Ranking minibinder variants against an NTF2 domain-containing protein

The target is a eukaryotic NTF2 domain-containing protein: MADYEAIGKAFVDHYYLLFDTERPSLRTLYEPTSLLSFEGQQFQGVDEISTKINGLPFDQCRHLISTIDSQPSAITGGILVFVSGSLQLAGEEHPLRFSQVQLK

The starting minibinder is: GDEELIEILRERGYDAEFLAKREMKDPNGEDVLYYLFFARDLDTGELRYIVLLVIGDEIDMHIATEEAAKQYFDPDVPLGFILFN

All structures and binding changes described here are computational predictions, not measurements.

The first variant, L53D, replaces a binder strand leucine that rests against the target's Ile75 and Leu80. For this binder, the mutation is predicted to hinder binding severely. No reliable bound structure emerges, but a likely cause is the cost of burying a charged carboxylate against hydrophobic side chains. The starting design remains the running best.

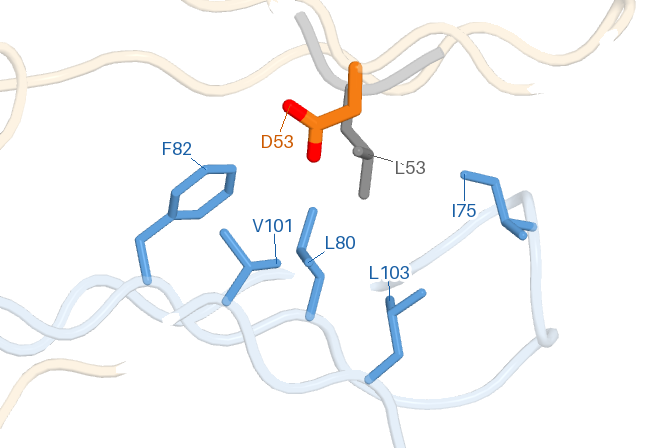
L53D is overlaid on the earlier pose near target Ile75 and Leu80, with the old side chain gray, the new one orange and target residues blue. Each close-up shows one of several predicted models, with close polar atoms joined by dashes; only those that persist from model to model count as bonds in the text.

P27S/V77F alters two binder loops: Pro27 touches target Leu35, Gln42, Phe43 and Gln44, while Val77 touches target Arg97 and Phe98. When the pair is introduced into the running best, predicted binding is greatly weakened. The binder cannot be placed with confidence. Lost proline rigidity or crowding by phenylalanine could each be responsible.

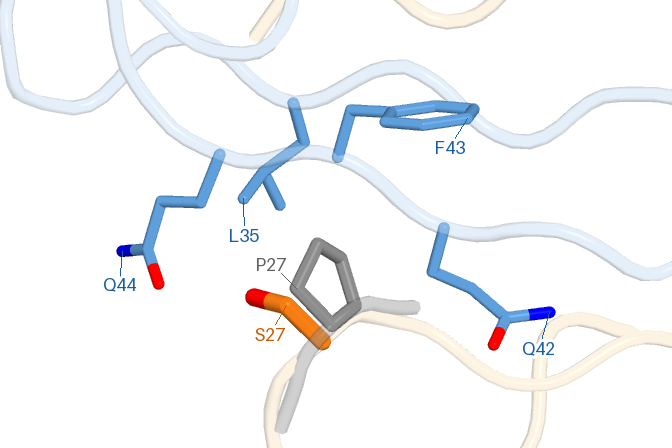
P27S is overlaid on the earlier pose beside target Leu35, Gln42, Phe43 and Gln44.

I82N changes a residue in the binder's last strand that contacts target Tyr15, Leu36 and Gln100. The prediction is essentially unchanged binding, and the mutation is not kept. Asn82 hydrogen-bonds to target Tyr15, Tyr30 and Gln102 and retains the backbone pairing with Val101 and Leu103. The polar bonds may repay the lost hydrophobic packing.

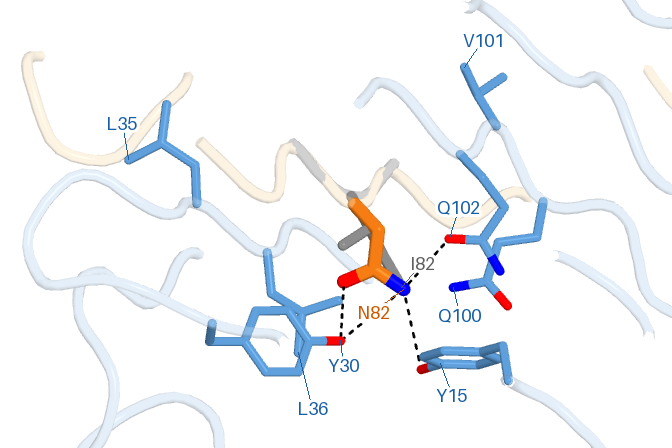
I82N is shown among target Tyr15, Tyr30 and Gln102.

In D60T/F84L, the binder gives up Asp60, which hydrogen-bonds to target Ser73 and the Ala74 backbone, and Phe84, which nestles among target residues including Phe11, Tyr15 and Tyr30. Together the mutations are expected to hinder binding severely. The resulting pose is uncertain, and this variant alone cannot separate their effects.

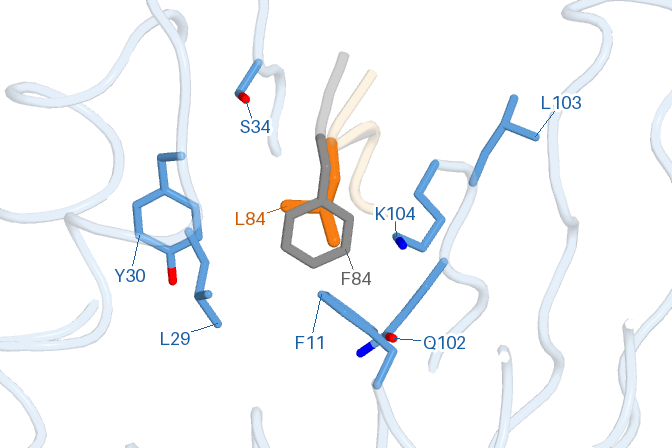
F84L is shown with target Phe11, Leu29, Tyr30 and Lys104.

D60I/L83F replaces the same aspartate along with binder Leu83, which lies against target Leu35 and Leu103. With both in the running best, modelled binding is weakened. There is no dependable structure to inspect, though isoleucine cannot make aspartate's side-chain hydrogen bonds and phenylalanine may fit poorly in leucine's place.

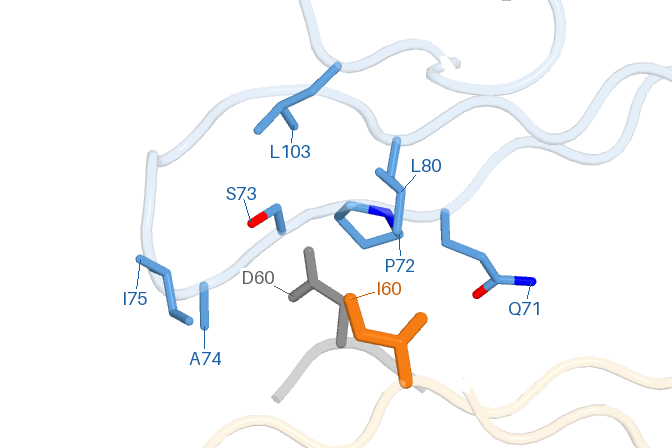
D60I is shown beside target Ser73, Ala74, Ile75 and Leu80.

D60N/M61L turns binder Asp60 into its neutral amide and changes neighboring Met61, whose backbone hydrogen-bonds to target Gln71. The prediction is reduced binding. Leu61 preserves that bond, but Asn60 touches only target Leu80, and binder His62 loses its hold on target Gln71. Losing the bonds to target Ser73 and Ala74 is a plausible cause, although neither mutation is tested alone.

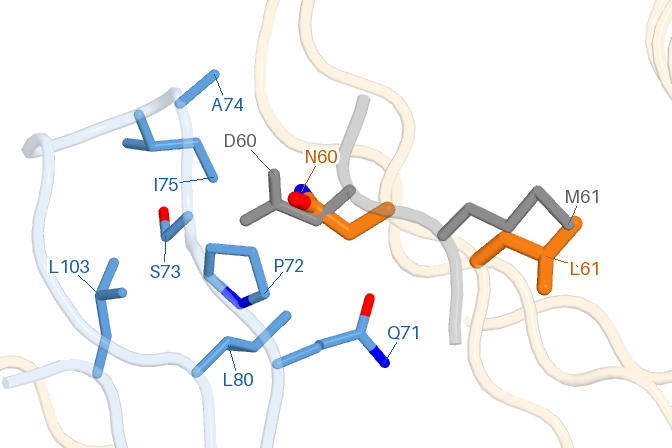
D60N/M61L is shown with target Gln71, Ser73, Ala74 and Leu80.

I59P/L83I changes binder Ile59, which only grazes target Ala74, and Leu83, the partner of target Leu35 and Leu103. For this binder, the combination hinders predicted binding and leaves the pose unresolved. Proline lacks a backbone amide hydrogen and may disrupt its strand, but altered branching at position 83 could also matter.

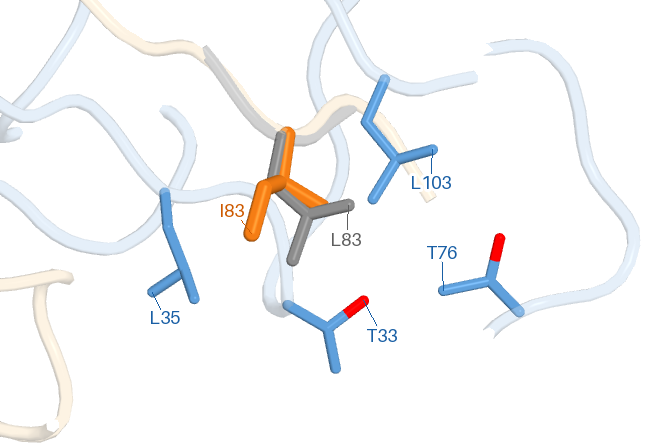
L83I is shown near target Leu35 and Leu103.

I82V shortens the binder side chain that meets target Tyr15, Leu36 and Gln100. When it enters the running best, computed binding is left essentially unchanged, so Ile82 stays. Val82 keeps the Gln100 contact and the backbone pairing, which suggests that reaching Tyr15 and Leu36 adds little.

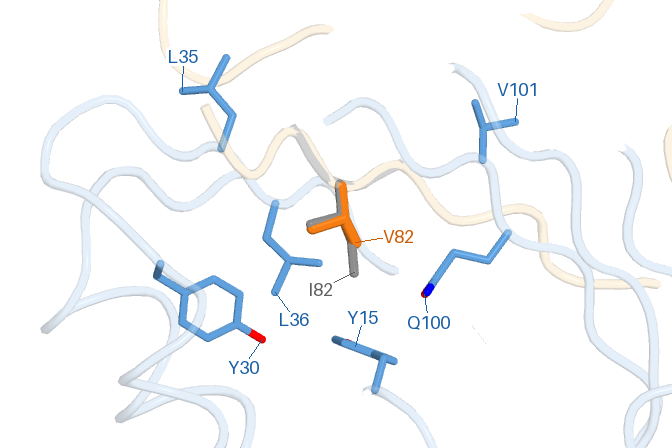
I82V is shown among target Tyr15, Leu36 and Gln100.

I55T replaces a binder strand isoleucine that leans on target Ile75. The calculation points to reduced binding and yields no trustworthy pose. Threonine is similarly branched but smaller and more polar, so it probably covers this hydrophobic loop residue less well.

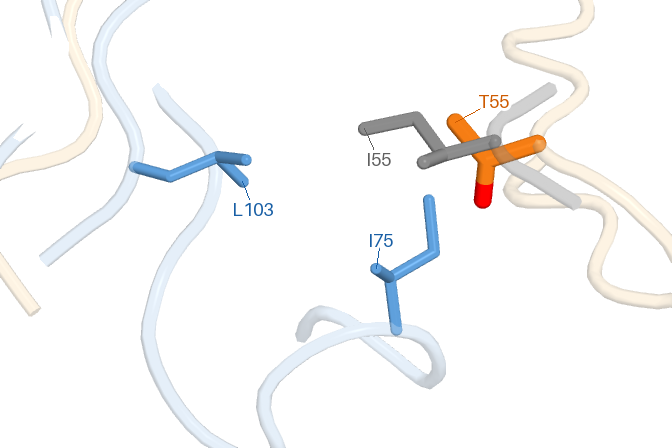
I55T is shown with target Ile75 and Leu103.

Y34F removes the hydroxyl from a binder strand tyrosine lying against target Phe82 and Val101. For this binder, the mutation is predicted to help binding greatly, and the variant becomes the running best. Phe34 touches the same residues, so the contacts do not explain the gain. One possibility is that this nonpolar patch favors a ring with no hydroxyl to strip of water.

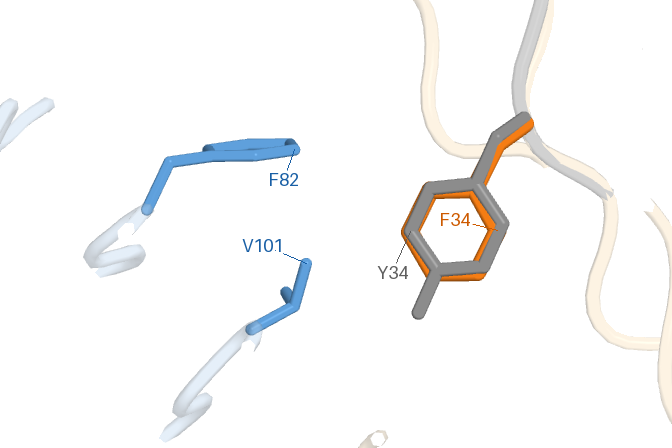
Y34F is shown against target Phe82 and Val101.

K25N/F81H changes two binder residues whose backbones bond to target Ser37. Lys25 also touches target Gln42, and Phe81 covers target Val101 and Leu103. When both mutations are added to the running best, predicted binding is sharply weakened. Asn25 scarcely reaches the target, His81 loses Leu103, and binder Pro27 sheds much of its packing. Either mutation could be loosening this edge of the interface.

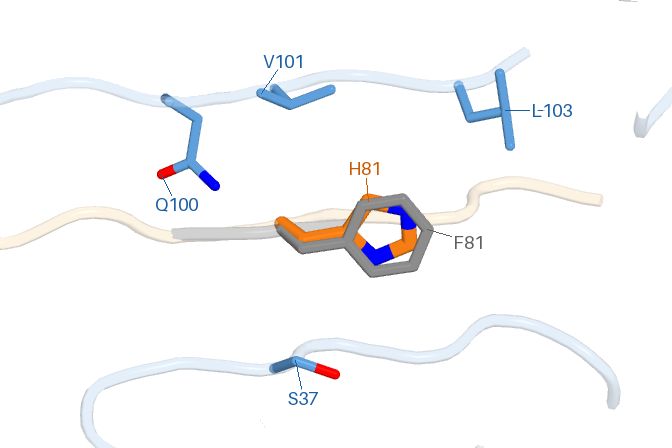
F81H is shown with target Ser37, Val101 and Leu103.

P27L/Q71N replaces the binder's loop proline, beside target Leu35 and Gln42 through Gln44, and its helical Gln71, which hydrogen-bonds to target Arg97 and the Gly85 and Phe98 backbones. The predicted result is reduced binding. Leu27 keeps proline's partners, while Asn71 bonds to target Ser84 and Arg97 but misses those backbones. A more flexible loop may contribute, though the mutations are not separated.

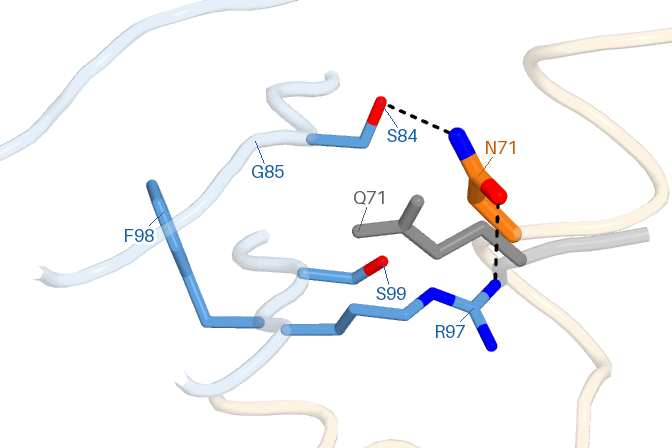
Binder mutation Q71N is shown near target Ser84, Gly85, Arg97 and Phe98.

H62I/A68N changes binder His62, a strand residue against target Asp69, Gln71 and Phe82, and Ala68, a helix residue just brushing target Thr67 and Asp69. The pair helps modelled binding and joins Y34F in the running best. Ile62 additionally reaches target Leu80, while Asn68 rests on Thr67 and hydrogen-bonds to Asp69. Better hydrophobic coverage, the new polar bond or both may account for the gain.

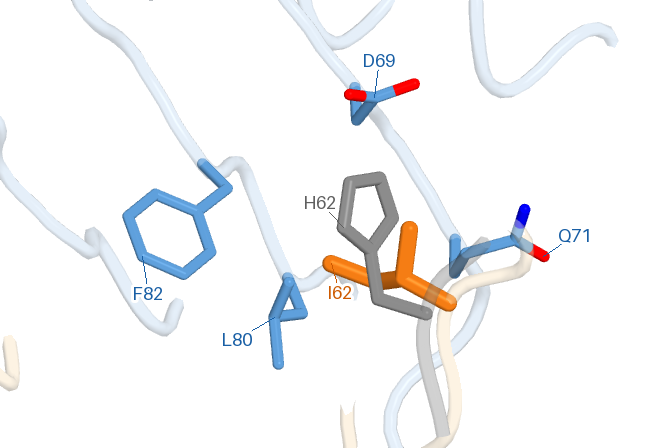
H62I is shown with target Asp69, Gln71, Leu80 and Phe82.

Q71S shortens binder Gln71, which now hydrogen-bonds to target Ser84 and Arg97. Introduced into the running best, it leaves predicted binding about the same and is not carried forward. Ser71 bonds to the same partners, so a small hydroxyl apparently serves as well as the longer amide.

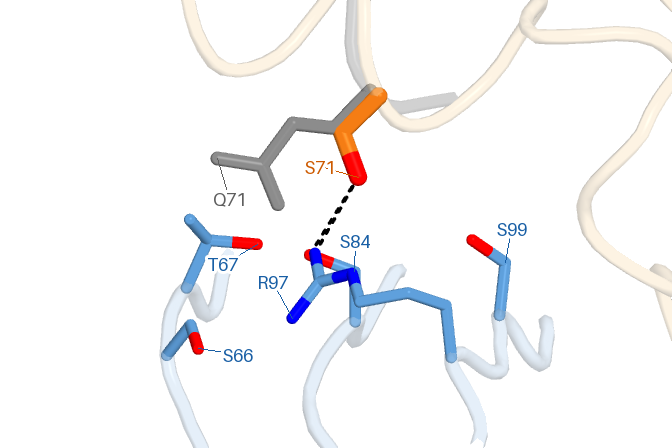
Binder mutation Q71S is shown beside target Ser84 and Arg97.

F81T removes a binder ring that lies across target Ser37, Val101 and Leu103. The prediction is a large reduction in binding. Thr81 retains the backbone bond to Ser37 but none of the side-chain packing, and binder residues 25 to 27 lose some contacts. Threonine is probably too small and polar to cover this surface.

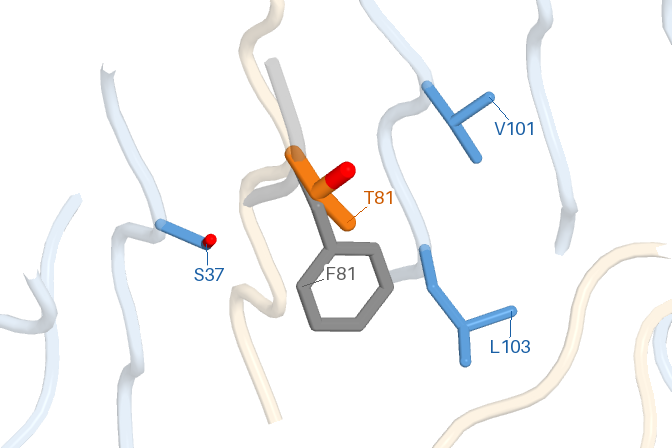
F81T is shown with target Ser37, Val101 and Leu103.

Y72A trims a binder helix tyrosine that hydrogen-bonds to target Thr67, Asp69 and the Phe82 backbone and lies against Ser84. For this binder, the mutation is expected to help binding, and it is adopted into the running best. Ala72 still touches target Phe82, and its backbone bonds to target Ser99. Binder Ala64 and Thr65 gain contacts with target Phe82 and Thr67, respectively, suggesting that removing the bulky ring lets the neighboring loop settle closer.

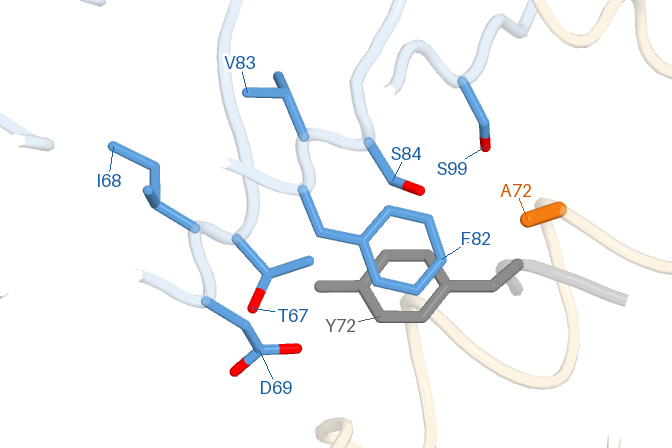
Y72A is shown near target Thr67, Asp69, Phe82 and Ser99.

I82R puts a long, charged side chain where binder Ile82 now touches target Leu36 and Gln100. When it is introduced, computed binding is greatly weakened. Arg82 reaches target Tyr15, Tyr30 and Gln102 and bonds to the Leu29 backbone, but binder Phe84 loses contact with target Leu29 and its bond to Ser34. Since asparagine is tolerated here, bulk or buried charge is a likelier cause than polarity alone.

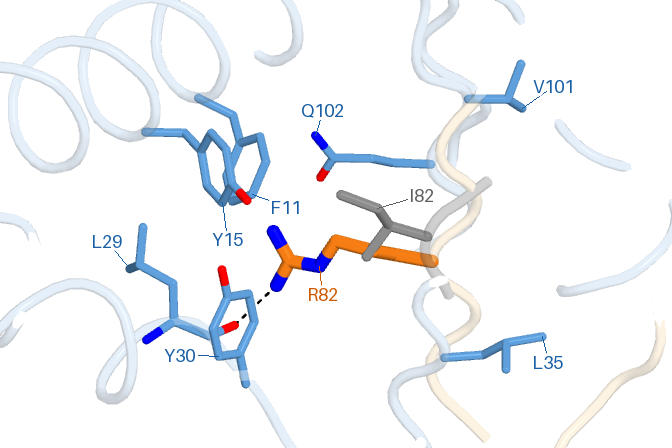
I82R is shown among target Tyr15, Leu29, Tyr30 and Gln102.

F81I replaces the binder ring, currently against target Ser37 and Leu103, with a branched aliphatic group. The prediction is no appreciable change in binding, and Phe81 stays. Ile81 keeps the backbone bond and contacts target Ser37 and Val101. Set beside threonine, this suggests that the position needs hydrophobic bulk but not necessarily a ring.

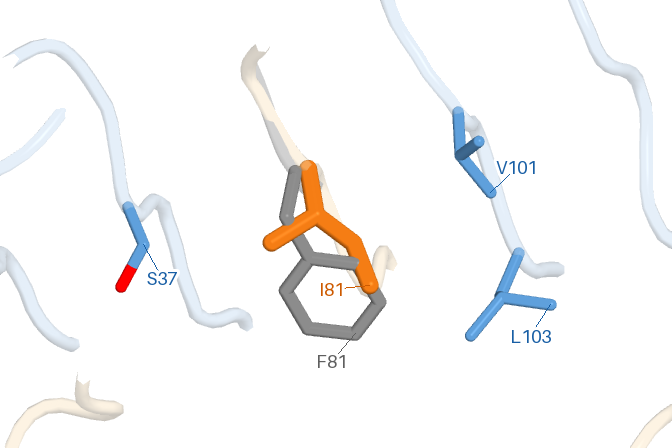
F81I is shown with target Ser37, Val101 and Leu103.

F84L alone changes the binder residue surrounded by target Phe11, Tyr15, Leu29, Tyr30, Gln102 and Lys104. For this binder, it is predicted to be binding-neutral and is not kept. Leu84 retains its backbone bonds and the contacts with Phe11, Tyr30 and Lys104, which seem sufficient. This points to D60T as the main liability in D60T/F84L, although the surrounding design has since changed.

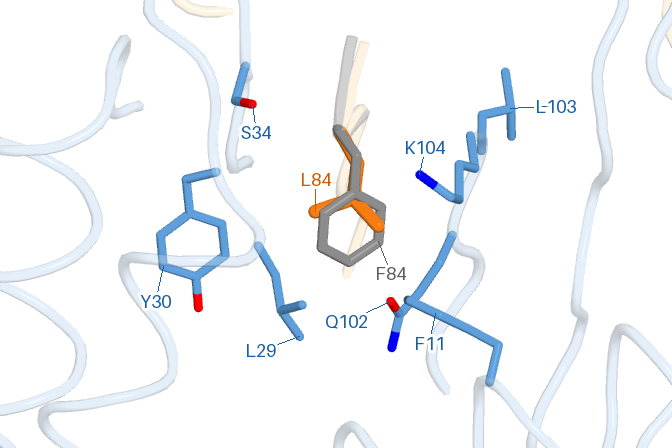
F84L is shown among target Phe11, Leu29, Tyr30 and Lys104.

The best design overall carries Y34F/H62I/A68N/Y72A, has a confidently modelled interface and is predicted to bind far better than the start: GDEELIEILRERGYDAEFLAKREMKDPNGEDVLFYLFFARDLDTGELRYIVLLVIGDEIDMIIATEENAKQAFDPDVPLGFILFN

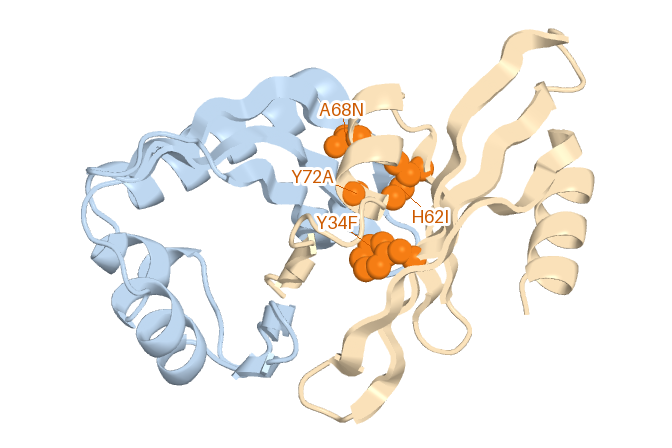
The final complex is shown with the target pale blue, the binder pale orange and the side chains changed by Y34F/H62I/A68N/Y72A as orange spheres.

Against this target, the predictions favor a binder whose residues 78 to 84 pair through their backbone with target Ser99, Val101 and Leu103 on one side and Leu35 and Ser37 on the other. Along this stretch, position 81 needs a substantial hydrophobic side chain such as phenylalanine or isoleucine, and position 84 accepts phenylalanine or leucine. Position 82 tolerates isoleucine, valine or asparagine.

The target's hydrophobic surface of Ile75, Leu80, Phe82 and Val101 is best matched in these models by binder Phe34, Leu53 and Ile55, with a small alanine at position 72. Binder Ile62 and Asn68 are favored as a pair, and either glutamine or serine at position 71 can bond to target Ser84 and Arg97. Binder Asp60 and Pro27 appear worth keeping, though they are only ever changed alongside another residue. The predictions argue against aspartate at binder position 53, threonine at 55 or 81, tyrosine at 34 or 72, and arginine at 82.